# Interface changes in a minibinder against a MerR family regulator

The starting design is an 88-residue helical minibinder modelled against a bacterial MerR family DNA-binding transcriptional regulator, where it sits mainly on one loop.

Target sequence: MSEVLFMKKERYYSAEKAAQFLGISKQTLIRYENKKVFPKPRRNALNGWREYTEEEIRKLKTIMGRAR

Starting design: PLSEKDKEKIKKILLRVLKEHPFVDLEEGAIDVIVEAIALLIERIRNNGESPEEIISEIFKGEDPSEKDESDYMKKLFDEVFKEFGLL

In silico complex, binder last:
């Protein structure tokens, strides 16, 4: 049985890719997180950098759709 | 394979490094996740005869200034843990 199969890795997107999916700049994404408009992001365990699952991006789209 | 005592060594180092990097704010449970990830990486390096320096270089390839605080503490963590385990 493949070791890759047991790792159950989800696809993670960088902050740049997540911002592309949201239709905003990377700087705007980071600013929204810093201002707590978005929740704190998941971080990669080995380098500490922002990463996002598809589900997490969908949640961020929902937050943006609640315009106020 | 790394023992629970080995993982406790990694955890002690991580906690010390975090005290030196006060702007790093970790999610609940992140410490244990990081410890497990590093333990698995050490096992992989030992089992496959991989270059620790090359692996560290690849992990941080493409570093963004907005992630510098996170990169700095993780680089310090790798340096100290890898020296503790004889990889550097």
């Amino acid at each position: 049985m493949s070791e890759v199969l047991f790792m159950k890795k989800e696809r993670y997107y960088s902050a740049e890719k997540a911002a592309q999916f949201l239709g905003i700049s990377k700087q705007t994404l980071i600013r929204y997180e810093n201002k707590k408009v978005f929740p704190k992001p998941r971080r990669n365990a080995l380098n500490g950098w922002r990463e996002y699952t598809e589900e997490e991006i969908r949640k961020l789209k929902t937050i943006m759709g609640r315009a106020r | 394979p790394l023992s629970e005592k080995d993982k406790e060594k990694i955890k002690k180092i991580l906690l010390r490094v975090l005290k030196e990097h006060p702007f790093v704010d970790l999610e609940e449970g992140a410490i244990d996740v990081i410890v497990e990830a590093i333990a698995l990486l050490i096992e992989r390096i030992r089992n496959n005869g991989e270059s620790p320096e090359e692996i560290i270089s690849e992990i941080f390839k493409g570093e963004d200034p907005s992630e510098k605080d996170e990169s700095d503490y993780m680089k310090k963590l790798f340096d100290e843990v890898f020296k503790e385990f004889g990889l550097l």

Residues belong to the binder unless labelled as the target's. A37, I59, M74 and F78 gather around target L46, while F60, E63 and S71 meet target W49. Salt bridges link D25 to target K40, D64 to target K26, E67 to target R43 and R50, and E70 to target R43.

All structures and binding outcomes are computed, and none has been tested experimentally. Each trial modifies the best design so far, called the template.

## Trial 1: G62N, E67G, E70L

Under G62N, E67G and E70L, predicted affinity moves sharply downward. No reliable complex emerges. G62 only grazes target W49, but the glutamates supply the salt bridges to target R43 and R50, so lost charge pairing is a plausible cause.

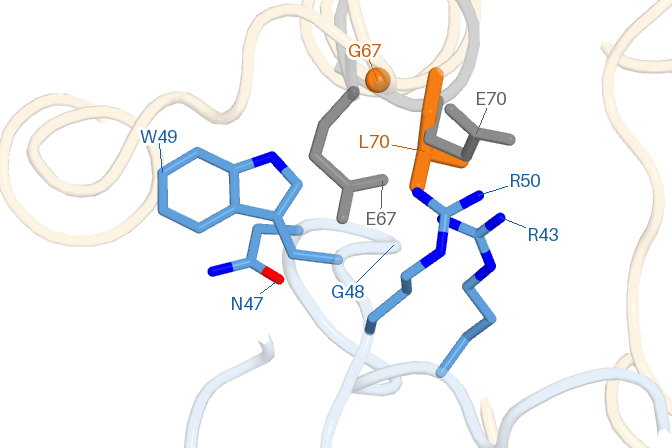
E70L and E67G overlaid on the template's pose near target R43, W49 and R50, with old side chains gray, new ones orange and target residues blue. In every panel, a dashed line is a polar contact in that particular model; the description keeps to bonds found in a majority of the models.

## Trial 2: F60M, E70Y

With F60M and E70Y in place, the target is predicted to be engaged far worse than by the template. The binder's placement becomes uncertain. It gives up both an aromatic ring against target N47 and W49 and a salt bridge to target R43, and these effects cannot be separated here.

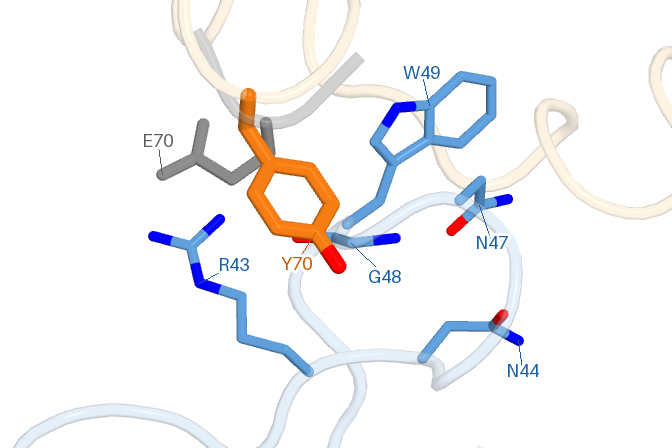
E70Y overlaid on the template's pose near target R43 and G48.

## Trial 3: E70A

Carrying E70A, the binder is expected to bind better than the template. Alanine keeps the packing against target G48 but loses target R43, while D25 gains packing on target K40 and I34 on target A45. The salt bridge from position 70 seems dispensable, perhaps because E67 already pairs with that arginine. E70A is carried forward.

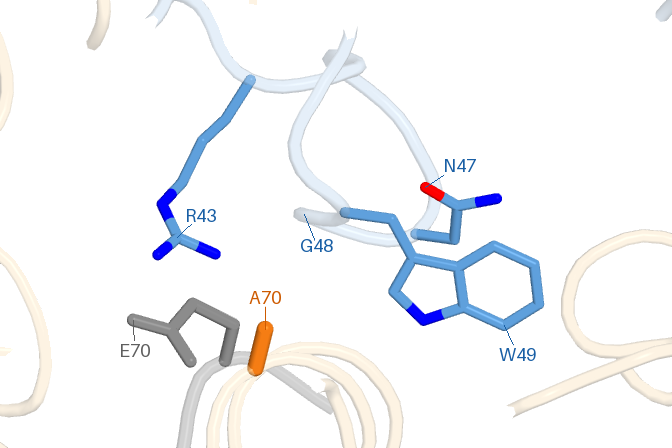
E70A beside target R43 and G48.

## Trial 4: K61P, S71A, F78Y

Variant K61P/S71A/F78Y behaves in the model as a severely compromised binder. It has no dependable pose. Alanine cannot make the hydrogen bond from S71 to target W49, proline restricts a binder loop, and tyrosine adds a hydroxyl near target L46; any of these could contribute.

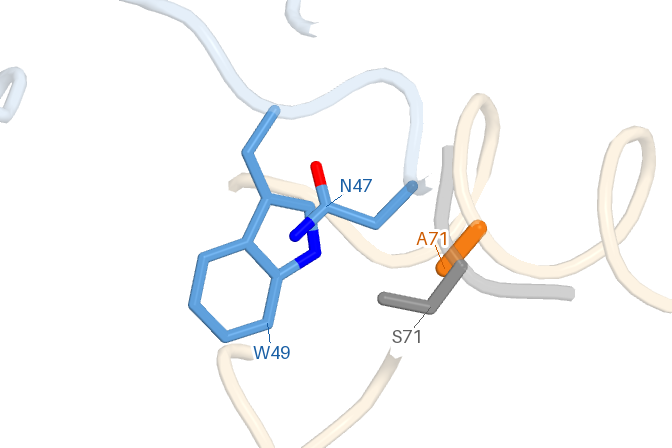
S71A beside target N47 and W49.

## Trial 5: D25E, A70Y

If D25E and A70Y are made, binding is predicted to be better. E25 preserves the salt bridge to target K40, and Y70 packs against target R43 as well as G48. Aromatic rings often lie favorably along arginine, which may explain the gain, although neither change is isolated. Both enter the template.

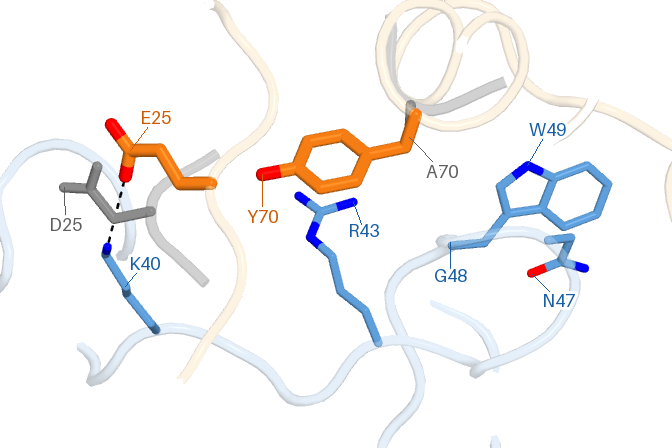
A70Y and D25E with target K40, R43 and G48.

## Trial 6: E67D, Y70W

Against the target, the E67D/Y70W variant is predicted to perform far worse than the template. Its binding mode is unresolved. Aspartate keeps the charge but may be too short to reach target R43 and R50, and tryptophan may crowd the space beside target G48.

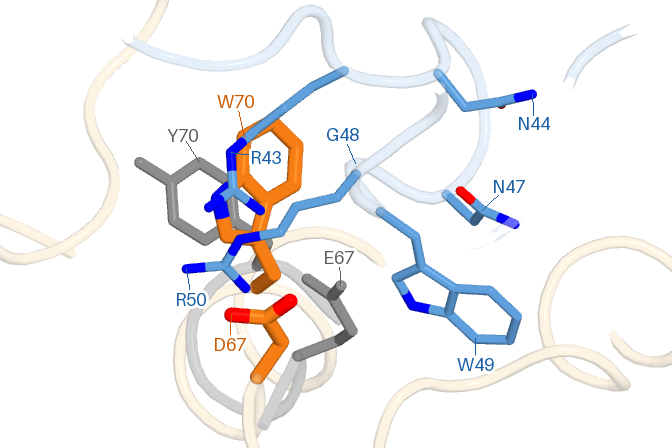
E67D and Y70W overlaid on the template's pose near target R43, G48 and R50.

## Trial 7: E58S, Y70A, M74F

Under E58S, Y70A and M74F, computed affinity hardly moves. F74 extends methionine's contacts with target L46 and N47 to target A45 and G48. Position 70 loses target R43, which F23 and E25 now touch, and position 58 makes no lasting contact. Gains and losses may cancel, and the template stays.

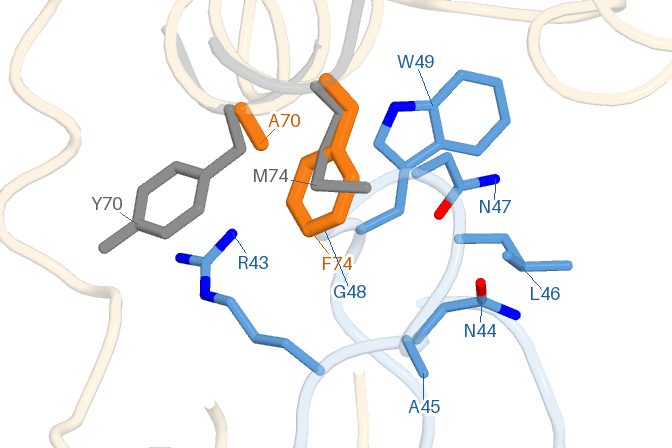
M74F and Y70A along target residues R43 to W49.

## Trial 8: L40K, E67Y

With L40K and E67Y in place, modelled engagement is far worse than the template's. The binder cannot be placed reliably. Tyrosine lacks the charge that pairs with target R43 and R50. Binder L40 has no persistent target contact, so lysine there might instead disturb the binder's fold.

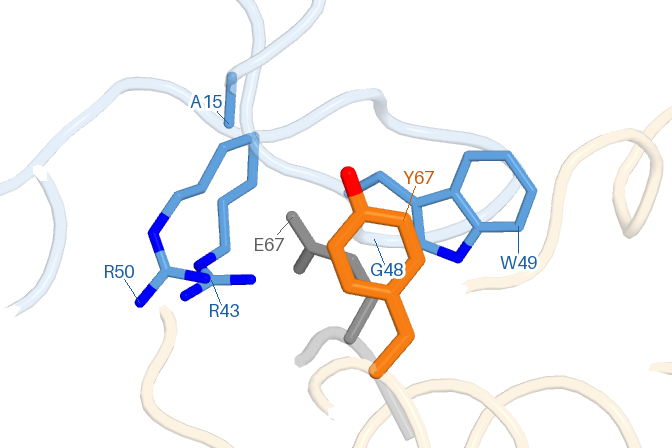
E67Y overlaid on the template's pose near target R43, W49 and R50.

## Trial 9: A30E

Carrying A30E, the binder is predicted to bind much like the template. Alanine makes no lasting contact and glutamate only brushes target K40, apparently too lightly for the opposite charges to matter. The change is not kept.

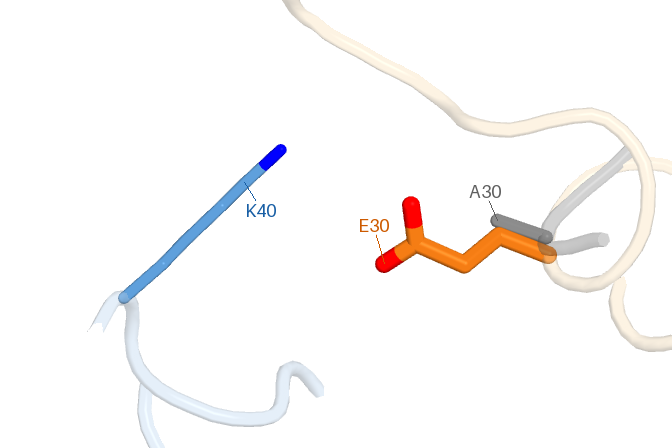
A30E beside target K40.

## Trial 10: A37E, F60H

Variant A37E/F60H is modelled as a much poorer binder. No convincing pose is found. Glutamate brings charge against the nonpolar target L46, and histidine offers target N47 and W49 a smaller, more polar ring. Either could spoil the packing.

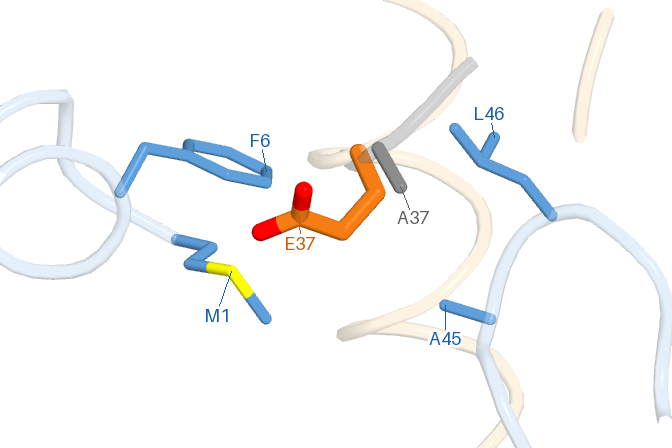
A37E overlaid on the template's pose near target A45 and L46.

## Trial 11: Y70W, F78L, D79R

If Y70W, F78L and D79R are made, binding is expected to be far poorer. The complex is ill defined. Tryptophan may fit badly against target R43 and G48, or leucine may cover target L46 less well. D79 has no regular target contact to lose.

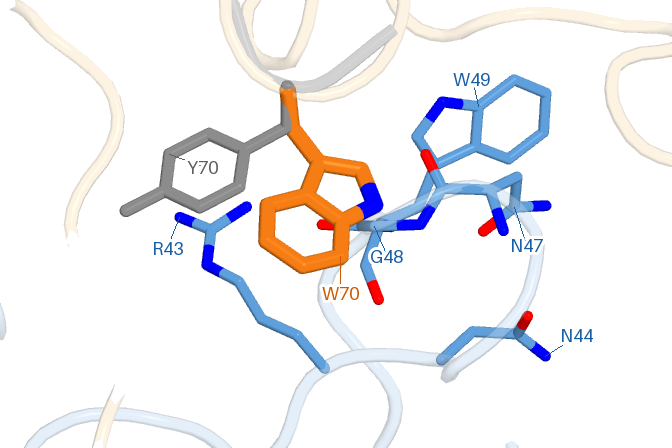
Y70W overlaid on the template's pose near target R43 and G48.

## Trial 12: I34L, I59L

The I34L/I59L variant performs far worse than the template in the prediction. Its position is uncertain. In the template, I34 rests on target A45, while I59 touches target L46 and N47 and makes a backbone hydrogen bond to the latter. Leucine preserves size and hydrophobicity, suggesting that branching matters at one or both sites.

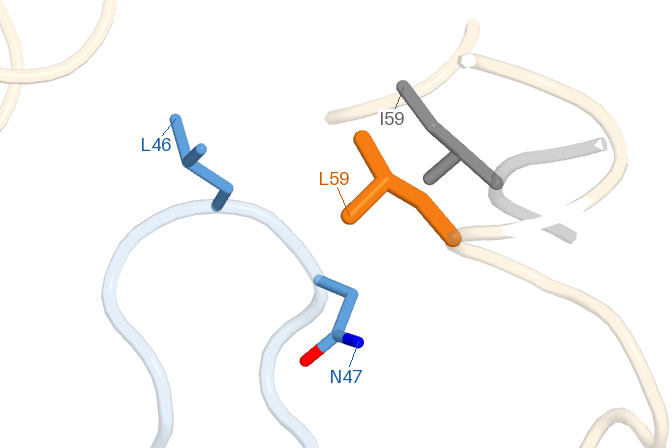
I59L beside target L46 and N47.

## Trial 13: Y70F, S71N, M74Y

Under Y70F, S71N and M74Y, predicted affinity falls steeply. No trustworthy pose remains. Asparagine may not reproduce serine's hydrogen bond to target W49, Y74 may bury a hydroxyl near target L46, and position 70 loses its own hydroxyl. Their separate effects are unknown.

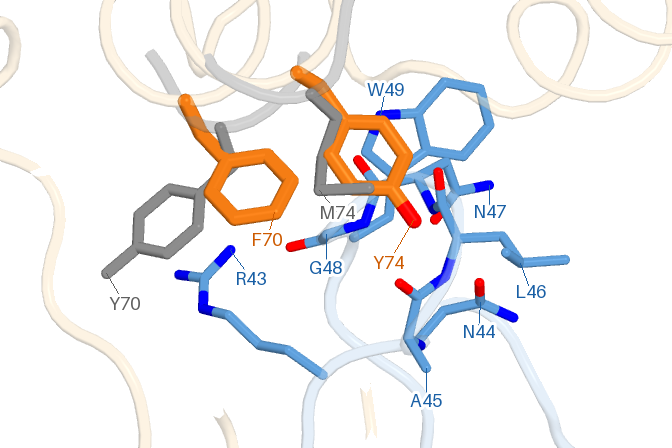
M74Y and Y70F overlaid on the template's pose along target residues R43 to W49.

## Trial 14: A30E, V33E, M74F

With A30E, V33E and M74F in place, the target is predicted to be engaged better than by the template. F74 spans target A45 through G48, and E30 and E27 replace E25 as salt-bridge partners of target K40. Position 33 still only skims target A45. Broader packing with Y70 retained may combine with the new charge pairing, since A30E alone makes little difference. All three changes are kept.

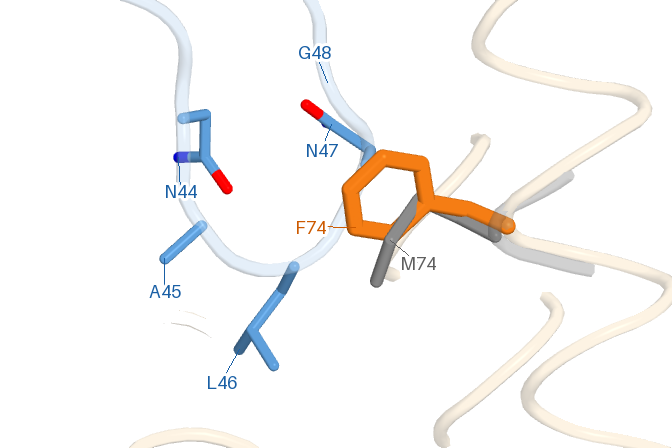
M74F beside target A45, L46, N47 and G48.

## Trial 15: E30D, I59V, E63P

Carrying E30D, I59V and E63P, the binder is computed to bind far worse than the template. The shorter D30 loses the salt bridge to target K40, and P63 loses the packing on target W49. V59 retains isoleucine's contacts, which points toward the other changes without clearing valine.

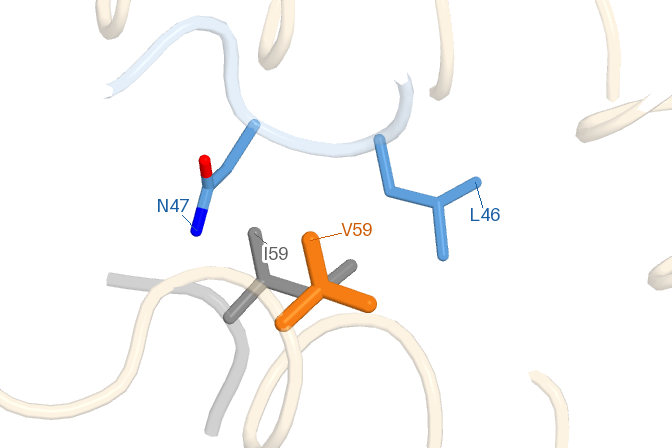
I59V beside target L46 and N47.

## Trial 16: I59L, Y70E, F74Y

Variant I59L/Y70E/F74Y behaves in the model as a greatly weakened binder. It lacks a settled pose. Possible causes are altered branching against target L46 and N47, loss of the ring on target R43, and an added hydroxyl where F74 lies against the target loop.

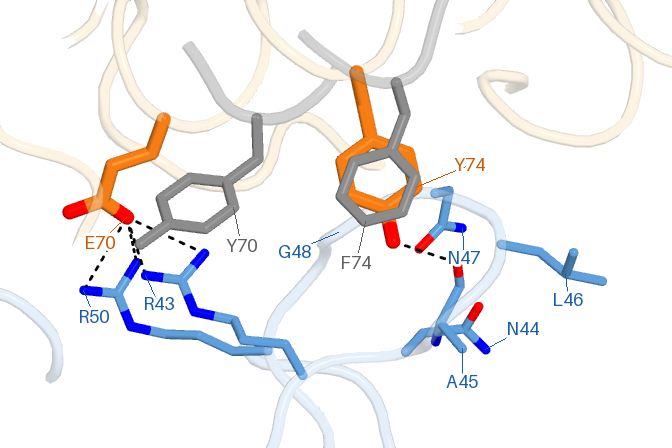
F74Y and Y70E along target residues R43 to G48.

## Trial 17: E27M, A37I, E63W

If E27M, A37I and E63W are made, predicted binding is much poorer. No clear arrangement emerges. Methionine cannot keep the salt bridge to target K40, and the larger side chains at 37 and 63 may crowd target L46 and W49, respectively.

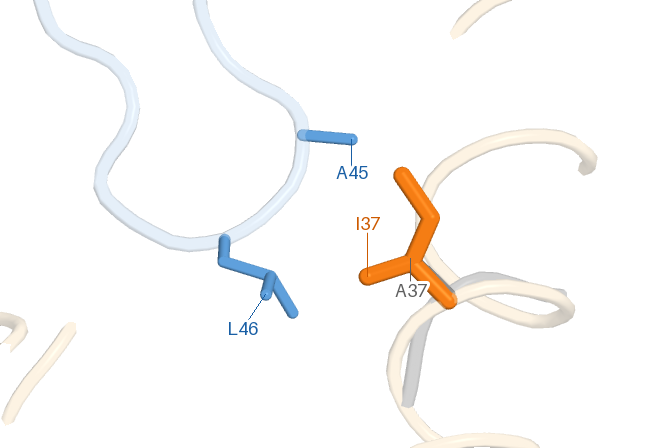
A37I overlaid on the template's pose near target A45 and L46.

## Trial 18: E33K, S66D, F78Y

Against the target, the E33K/S66D/F78Y variant is predicted to outperform the template. Where serine makes only glancing contact, D66 packs against target K26 and I30 and forms a salt bridge with that lysine, on which D64 also gains packing. Y78 trades packing on target L46 for a hydrogen bond to its backbone, and K33 remains marginal at target A45. The new polar contacts plausibly explain the gain, and all three changes are carried forward.

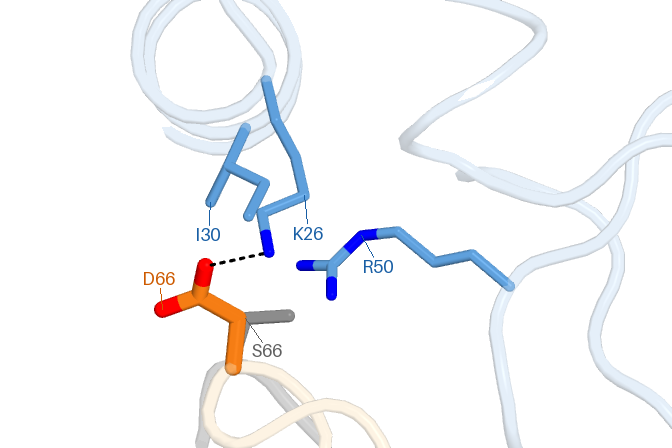
S66D beside target K26, I30 and R50.

## Trial 19: I59F, K61M, F74G

Under I59F, K61M and F74G, modelled affinity drops sharply. The binder has no reliable placement. Glycine removes the ring covering target A45 through G48, and F59 may be too bulky beside target L46 and N47. K61 has only slight contact with target W49 to lose.

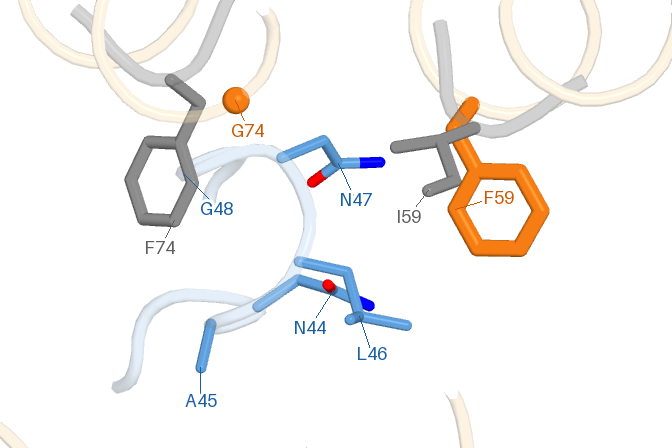
I59F and F74G along target residues N44 to G48.

## The resulting design: D25E, A30E, V33K, S66D, E70Y, M74F, F78Y

The best design is that of trial 18. It is predicted to bind far better than the starting design, and its interface is modelled with confidence.

Final sequence: PLSEKDKEKIKKILLRVLKEHPFVELEEGEIDKIVEAIALLIERIRNNGESPEEIISEIFKGEDPDEKDYSDYFKKLYDEVFKEFGLL

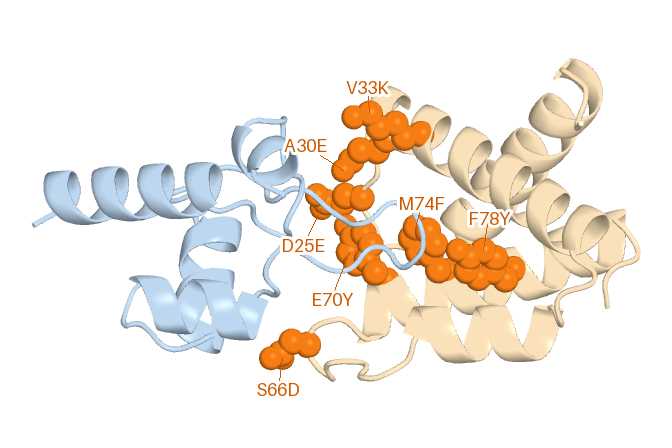
The final complex, with the target pale blue, the binder pale orange and side chains that differ from the start as orange spheres.

## What this target wants from a binder

The predictions favor close packing around the target loop from R43 to R50. Aromatic rings suit this surface, with Y70 on target R43 and G48, F74 across target A45 to G48, and F60 on target N47 and W49. Isoleucines at 34 and 59 complete the packing, while S71 and Y78 hydrogen-bond to target W49 and the backbone of target L46, respectively.

Around this core, they favor acidic side chains facing basic ones: E67 for target R43 and R50, E27 and E30 for target K40, and D64 and D66 for target K26, although D64 also lies near the like-charged target E16. A salt bridge is not always the best use of a position, as E70A shows.

The predictions disfavor variants that shorten or neutralize E67, put tryptophan at 70 or tyrosine or glycine at 74, enlarge A37, or replace I59, F60 or S71. These warnings all come from combined changes and remain tentative: Y70 and Y78 each appear both in a much poorer variant and in the best design.